# Mutating a minibinder against a MIP18 family-like protein

The target was a MIP18 family-like domain-containing protein from unclassified Deltaproteobacteria.

Target sequence: MSSETNPQNEELGAMDGEEQEASSRPAGEAASVGLDTEAVKEEVIRSLHRVYDPEIPVNIYELGLIYSVEVAVDGVVTIEMTLTSPACPVAGSLPGEVEAMAGTVEGVTLVTVNLTWDPPWTPYKMSEAARLELNFW

Starting binder: PPPPGAGSPLEQIRLIHRALIKAESPEEARRRLIEAFGPSPEIRRWARLQAREWFSPEMRAFREEVLARQ

Computed backbone of the complex, before any changes:
């Protein structure tokens, strides 16, 4: 249950799912001491504000495409994200851009980006500012 | 003007919005989304998830607010 969902967006599609069972052992144990995983997570999230779809004038974090960002003590970052639909023309490229951007953050050793369709993205997962910019009410 | 259907991501966002606000039932939302995006198996599964989410009890107050602003 330690996965980080977007708590400010819980009414738009909360994903405070059940605890994950997969993380029994990180791959790199040597760098666990001293890493401030919350600071790394905050910086990763900040960096994702700089990622855009080339045809949408709102960054992907404000679009609500990032469902969670988790940072392990060994610097492995796991990002759960989605796209606007399964037919999205950037499906082949946007996850790679997310991986690259998150990988620029100091302390990050590996980025894993997982694409999911459940829950589905809707225009109402966007921030209020994004909905105003794109004229959705 | 952009082509109809599942073209650019911005066009897709607008098509999803229109399908959801015009639908009066989950079945209608699903049909409108499939009409807009095509009947592939991936789209059919996604449209079912969309319709279930939009008409879920958790979304009711938000959906009513969105519709009132239309």

All structures and binding effects here were computed rather than measured, and these predictions may be mistaken.

## Trial 1: p.Ile16Leu, p.Phe62Ala, p.Gln70Glu

In the starting binder, Ile16 on helix 1 lay against target Trp121 and Pro123, Phe62 on helix 4 touched target Tyr124, and the terminal Gln70 hydrogen-bonded to the backbone of target Trp137. Changing them to leucine, alanine and glutamate left predicted binding about the same, and the starting design was kept. Leu16, similarly sized and nonpolar, retained its partners. Ala62 and Glu70 made no lasting target contact, suggesting that the original contacts there were dispensable.

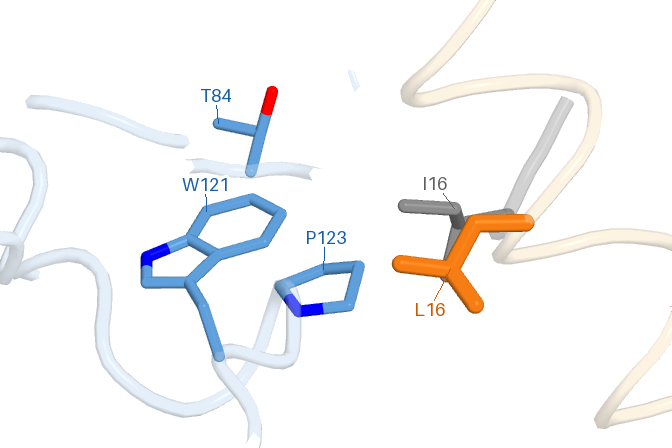
Close-up of p.Ile16Leu with target Thr84, Trp121 and Pro123, showing the old side chain in gray, the new one in orange and target residues in blue. Throughout, dashed lines are the polar contacts of just the one model drawn; only those that persist from model to model count as bonds in the text.

## Trial 2: p.Pro9Ser, p.His17Ala, p.Trp46Tyr

On binder helix 1, Pro9 sat against target Asp53, Glu55, Ile56 and Pro89, while His17 touched target Tyr124 and Phe136 and hydrogen-bonded to the tyrosine. Trp46, on helix 3, covered target Ser85 and Pro86.

The result was a predicted loss, and the mutations were dropped. Ser9 formed hydrogen bonds with target Asp53 and Glu55 but left Pro89, and Ala17 kept only target Phe136. Tyr46 added target Trp117 and a bond to the Thr84 backbone. The new polar contacts may not have repaid the lost ring contacts, though no mutation was tested separately.

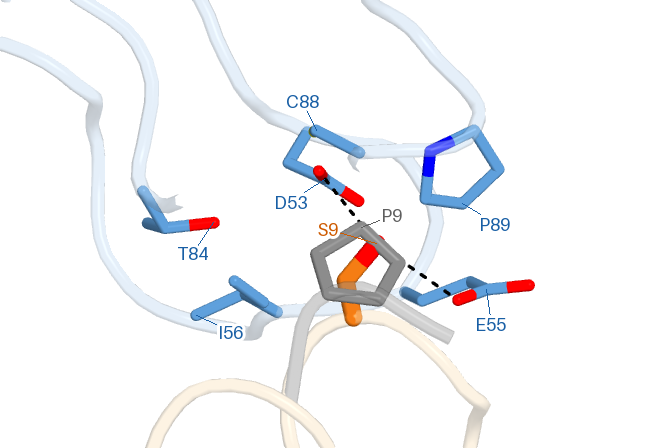
Close-up of p.Pro9Ser with target Asp53, Glu55, Ile56 and Pro89.

## Trial 3: p.His17Ile, p.Phe37Tyr, p.Trp46Thr

Binder His17 and Trp46 were replaced again, along with Phe37, which reached from helix 2 to target Ser85. A large predicted loss followed, so the starting design stood. The binder could not be placed reliably on the target, leaving no new contacts to interpret. Removing two interface rings while adding a hydroxyl to a third may have disrupted too much at once.

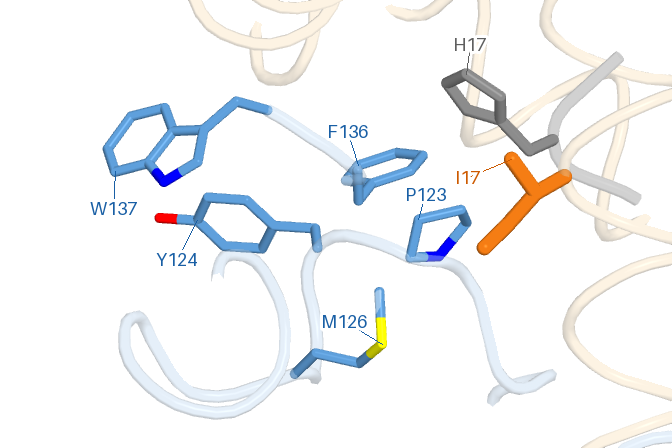
Close-up of p.His17Ile with target Pro123, Tyr124, Phe136 and Trp137.

## Trial 4: p.Arg45Glu, p.Glu53Asp, p.Glu65Arg

Binder Arg45 (helix 3) and Glu65 (helix 4) had no persistent target contact, and Glu53 (helix 3) only grazed target Pro120 and Lys125. Together the mutations were predicted to boost binding, making this the best design so far. Glu45 and Arg65 stayed clear of the target, and the shorter binder Asp53 brushed target Pro119 and Pro120. These contacts did not explain the gain, although rearranged charges might have stabilized the binder's helices.

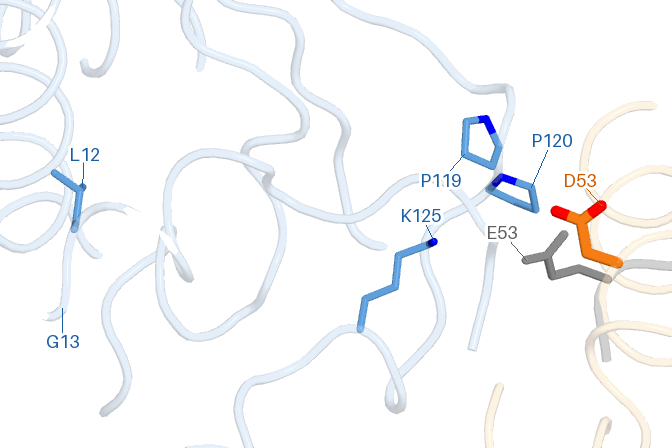
Close-up of p.Glu53Asp with target Pro119, Pro120 and Lys125.

## Trial 5: p.Ile21Val

Ile21, on binder helix 1, made only glancing contact with target Tyr124. Shortening it to valine had no appreciable effect on predicted binding and was not adopted. The binder shifted, bringing Val21 near target Asn135 and Trp137. Binder Pro9 left target Glu55, Ile56 and Pro89, but Leu10 met Glu55 and Ile56, and His17 bonded to the target Asn135 backbone. The exchanges apparently balanced.

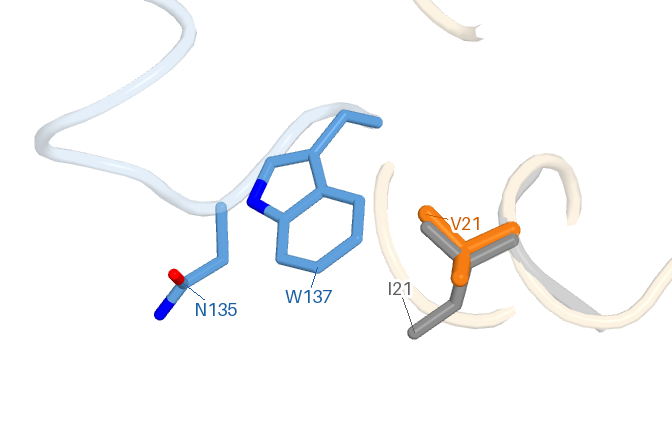
Close-up of p.Ile21Val with target Asn135 and Trp137, the old binder overlaid on the new pose.

## Trial 6: p.Gly7Met, p.His17Phe, p.Phe62Met

Gly7, in the binder's opening loop, skimmed target Pro89. His17 still hydrogen-bonded to target Tyr124, and Phe62 touched target Met1 and Tyr124. The substitutions were predicted to diminish binding sharply and were discarded.

Met7 still only skimmed target Pro89, and Met62 kept Tyr124. Phe17 lay against target Pro123, Tyr124 and Phe136 but could not form histidine's hydrogen bond. Since position 62 had tolerated alanine, that missing bond was a plausible cause, though unproven.

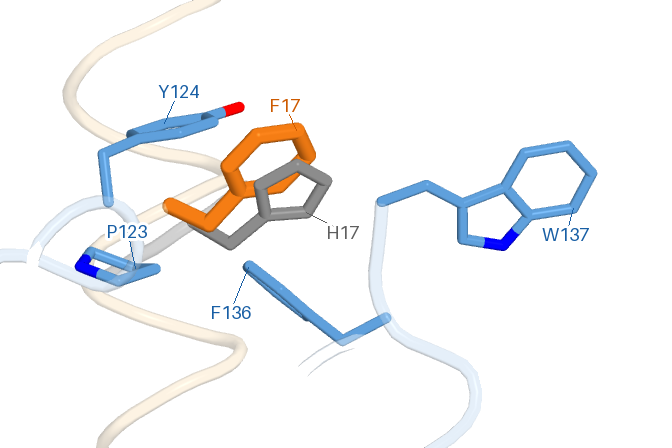
Close-up of p.His17Phe with target Pro123, Tyr124, Phe136 and Trp137.

## Trial 7: p.Gln12Asn, p.Asp53Glu, p.Arg65Glu

Gln12, on binder helix 1, hydrogen-bonded to target Thr84, Ser85 and the Ala87 backbone. It was shortened to asparagine, while the peripheral binder Asp53 and Arg65 reverted to glutamate. This gave a predicted loss and was not retained.

Asn12 held no target contact, probably because its amide fell short of the loop. Binder Pro9 also left target Asp53 and Pro89, and Ile13 left target Thr84. Binder Glu53 rested on target Pro120, and Glu65 stayed clear. Partly undoing trial 4 could also have contributed.

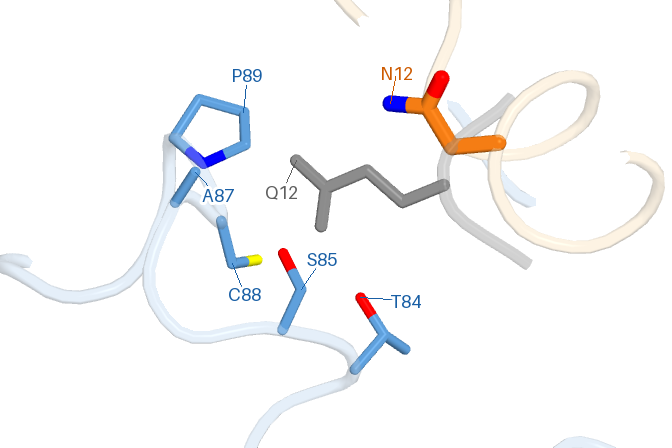
Close-up of p.Gln12Asn with target Thr84, Ser85 and Ala87.

## Trial 8: p.Ala36Asp

Ala36 sat on binder helix 2 without any regular target contact. Aspartate there brought a predicted gain and joined the trial 4 mutations in the best design so far. Asp36 did not engage the target either, so the benefit was presumably indirect and its source remained unclear.

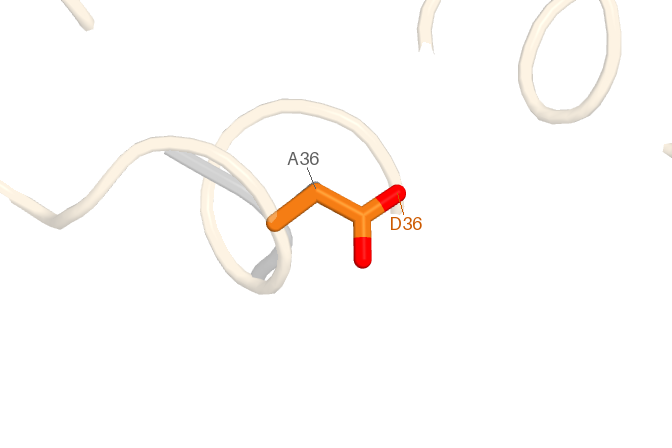
Close-up of p.Ala36Asp, with no target residue near enough to draw.

## Trial 9: p.Phe62Tyr, p.Val66Ala, p.Arg69Phe

Along binder helix 4, Phe62 and Val66 leaned on target Tyr124, and Arg69 on target Trp137. Their replacement caused a large predicted loss and was rejected. Phe69 kept target Trp137, but neither Tyr62 nor Ala66 held Tyr124. Losing Phe62's contact had been tolerated in trial 1, so losing Val66's as well may have loosened this helix from the target.

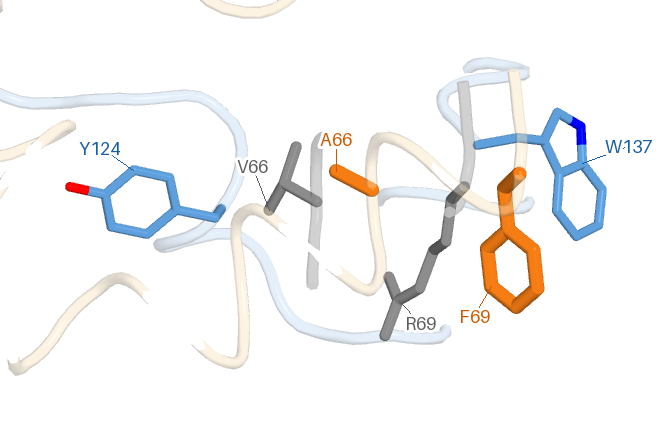
Close-up of p.Val66Ala and p.Arg69Phe with target Tyr124 and Trp137.

## Trial 10: p.Ile21Val

Binder Ile21, still at the fringe of target Tyr124, again became valine, now with Asp36 present. This time the mutation was predicted to diminish binding, and it was set aside. The binder shifted again, with Val21 grazing target Asn135, Phe136 and Trp137, and Pro9 leaving target Glu55, Ile56 and Pro89. Compensating contacts resembled those of trial 5 and did not clearly explain the different outcome.

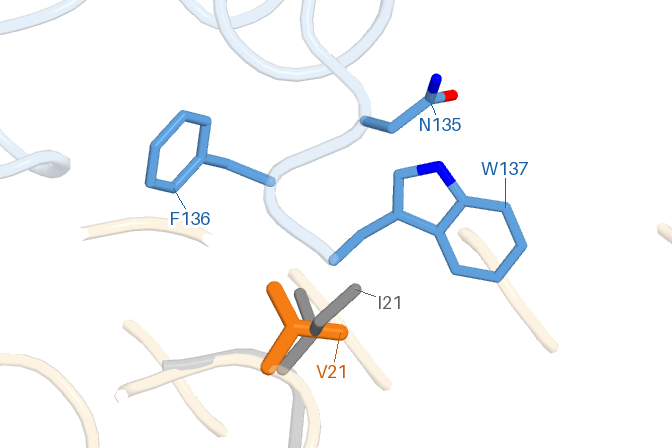
Close-up of p.Ile21Val with target Asn135, Phe136 and Trp137, the old binder overlaid on the new pose.

## Trial 11: p.Ile43Tyr, p.Val66Ala, p.Gln70His

Ile43, on binder helix 3, rested against target Pro86. Val66 touched target Tyr124, and Gln70 brushed target Trp137. Mutating all three produced a large predicted loss, and none was kept.

Tyr43 retained target Pro86 and added hydrogen bonds to Ser85 and the Ala87 backbone. However, Ala66 and His70 lost their contacts, and binder Pro9 left target Glu55. Tyrosine may have crowded the loop, or p.Val66Ala, shared with trial 9, may have been costly.

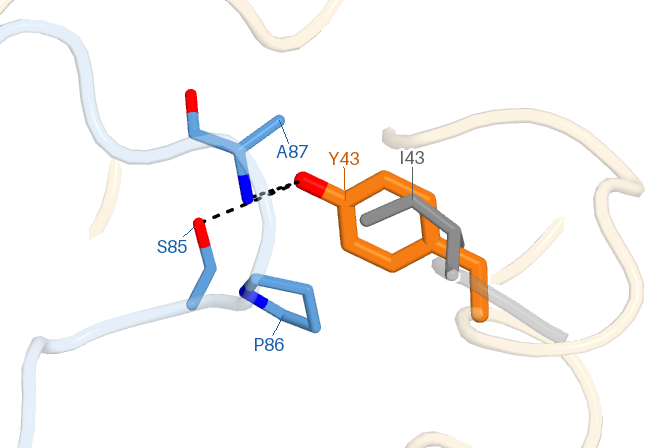
Close-up of p.Ile43Tyr with target Ser85, Pro86 and Ala87.

## Trial 12: p.Phe37Ser

The ring of binder Phe37 lay against target Ser85. Serine in its place was predicted to diminish binding greatly, so phenylalanine stayed. Ser37 merely brushed target Ala87. Elsewhere, binder Pro9 left target Pro89, Ile13 left target Pro123, and His17 lost its bond to target Tyr124, while binder Ser8 and Met59 picked up contacts. Such distant effects suggested that the bulky ring helped hold helix 1 in position.

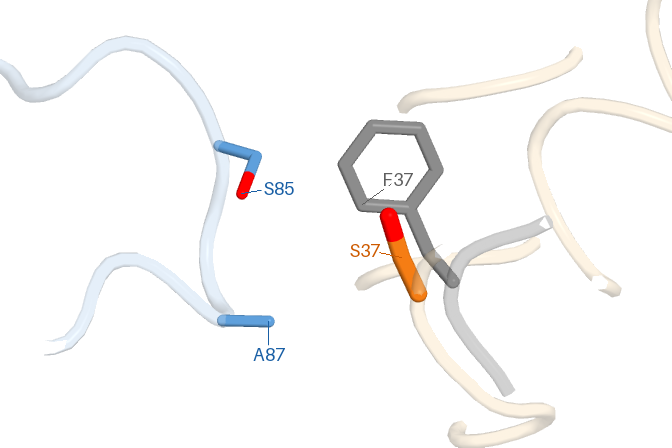
Close-up of p.Phe37Ser with target Ser85 and Ala87.

## Trial 13: p.Gln12Asn, p.Gln50Trp, p.Trp54Val

Binder Gln12, hydrogen-bonded to the target's Thr84–Ala87 loop, was changed with two helix 3 residues. Gln50 touched target Pro120 and bonded to the Trp121 backbone, and Trp54 lay against target Tyr124. The set was abandoned after a large predicted loss.

Asn12 again fell out of contact, and Trp50 met target Thr122 and Pro123 without the backbone bond. Val54 still touched target Tyr124, where binder Met59 arrived and Val66 departed. Losing both glutamines' hydrogen bonds probably contributed.

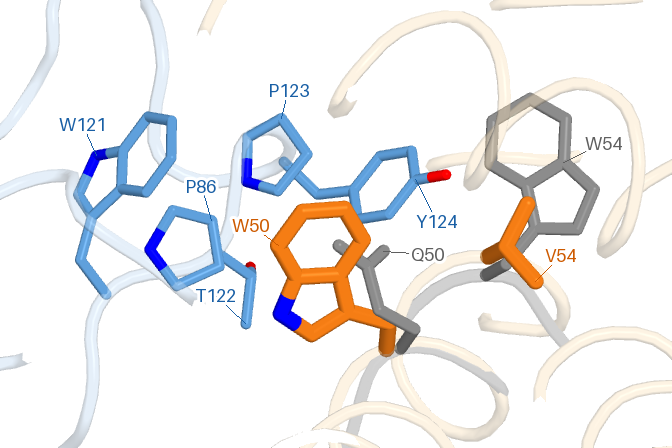
Close-up of p.Gln50Trp and p.Trp54Val with target Trp121, Thr122, Pro123 and Tyr124, the old binder overlaid on the new pose.

## Trial 14: p.Arg52Ile

Arg52, on binder helix 3, formed a salt bridge with target Asp118. With isoleucine there, the predicted loss was large, and arginine was retained. The short, uncharged Ile52 found no partner, and a new contact between binder Asp53 and target Pro120 did not compensate. This lone mutation pointed to the charge pair as an important anchor.

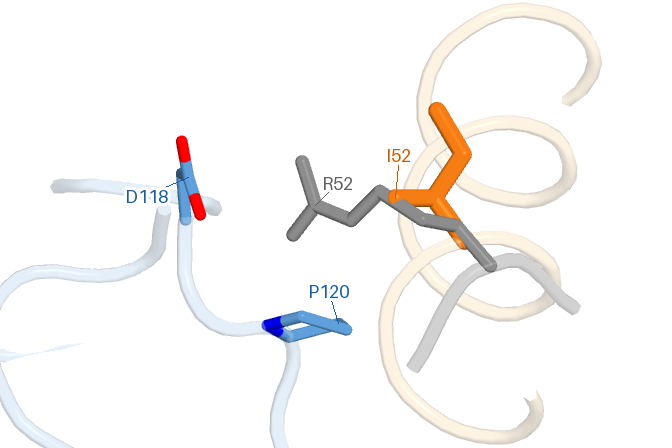
Close-up of p.Arg52Ile with target Asp118 and Pro120.

## Trial 15: p.Ile21Pro

Binder Ile21, lightly touching target Tyr124, became proline. The change was predicted to diminish binding substantially and was not carried forward. Pro21 grazed target Trp137, which binder Arg69 no longer contacted. Proline lacks the backbone NH used in helical hydrogen bonding, so it may have distorted helix 1.

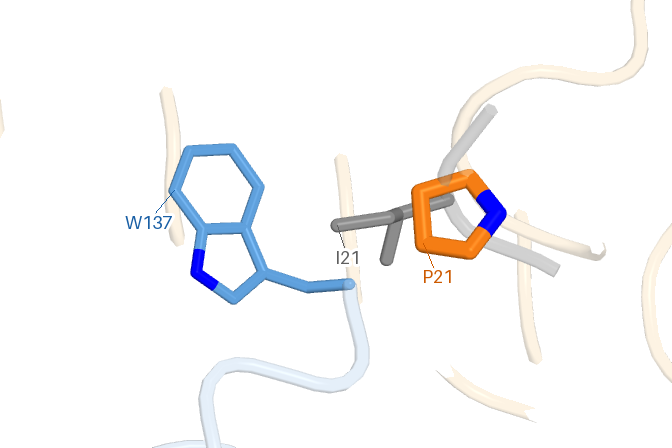
Close-up of p.Ile21Pro with target Trp137, the old binder overlaid on the new pose.

## Trial 16: p.Gln12Arg, p.Phe37Ile, p.Phe62Ser

Binder Gln12 and Phe37 both engaged the target loop around Ser85, and Phe62 touched target Tyr124. Replacing them gave a predicted loss, leaving the best design so far unchanged. Arg12 lay against target Ala87 without hydrogen bonds, Ile37 only skimmed target Ser85 and Ala87, and Ser62 lost contact. Binder Ile16 also left target Trp121. A looser grip on the Ser85 loop was the likely reason.

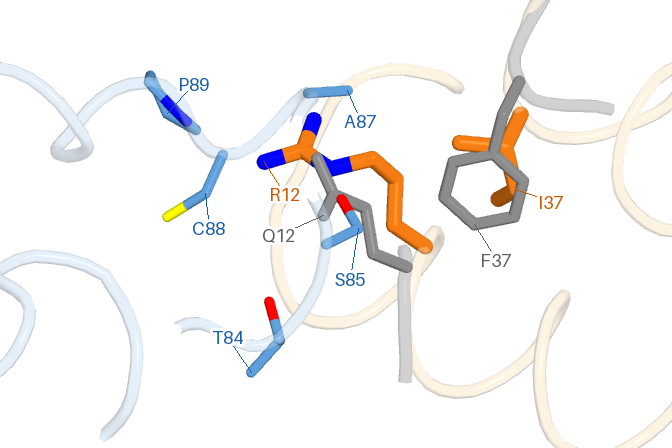
Close-up of p.Gln12Arg and p.Phe37Ile with target Thr84, Ser85 and Ala87.

## Trial 17: p.Ile21Val, p.Ala29Leu, p.Arg60Ala

Binder Ile21 bordered target Tyr124, while Ala29 (helix 2) and Arg60 (helix 4) had no sustained target contact. Mutating them together yielded a predicted gain and became the best design so far.

Val21 stayed at the edge of target Tyr124, which binder Leu20 now contacted, and Leu29 and Ala60 remained off the interface. Valine alone had never helped, so the other mutations or the combination probably mattered, perhaps by adjusting how the helices sat together.

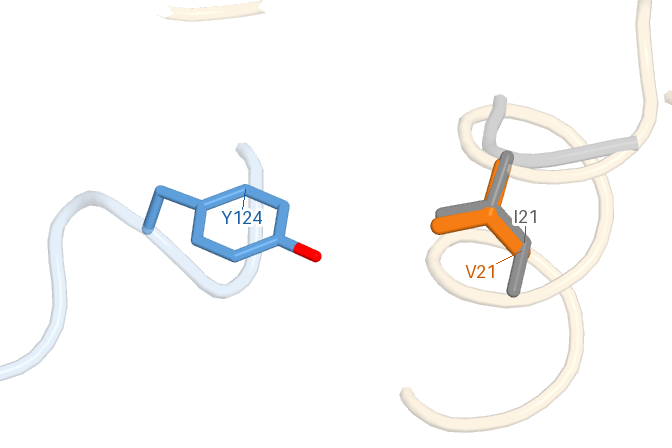
Close-up of p.Ile21Val with target Tyr124.

## The final design

The trial 17 design was the best overall, with a confidently modelled interface and a large predicted gain over the start. It carried p.Ile21Val, p.Ala29Leu, p.Ala36Asp, p.Arg45Glu, p.Glu53Asp, p.Arg60Ala and p.Glu65Arg, all at or beyond the interface's edge.

Final binder: PPPPGAGSPLEQIRLIHRALVKAESPEELRRRLIEDFGPSPEIREWARLQARDWFSPEMAAFRERVLARQ

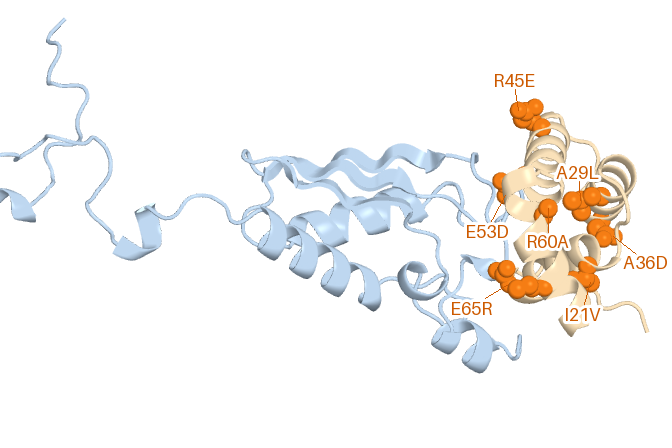
The final complex, with the target in pale blue, the binder in pale orange and side chains that differ from the start as orange spheres.

## What this target wants from a binder

The predictions most clearly favored a bulky ring at binder position 37, against target Ser85, and arginine at 52, paired with target Asp118. Combined mutations also supported glutamine at 12, long enough to hydrogen-bond to Ser85, histidine at 17 for target Tyr124, and glutamine at 50 for the target Trp121 backbone.

Nonpolar side chains carried the rest of the modelled interface. Binder Pro9 and Leu10 met target Ile56, Ile13 and Ile16 covered target Trp121 and Pro123, and Ile43 and Trp46 covered target Pro86. Binder Leu20, Trp54, Phe62 and Val66 surrounded target Tyr124, although Phe62 appeared dispensable.

The predictions disfavored serine at 37, removing the charge at 52, proline at 21 and, less certainly, alanine at 66 or trading established contacts for new hydrogen bonds. They favored preserving the central contacts and varying the positions around them.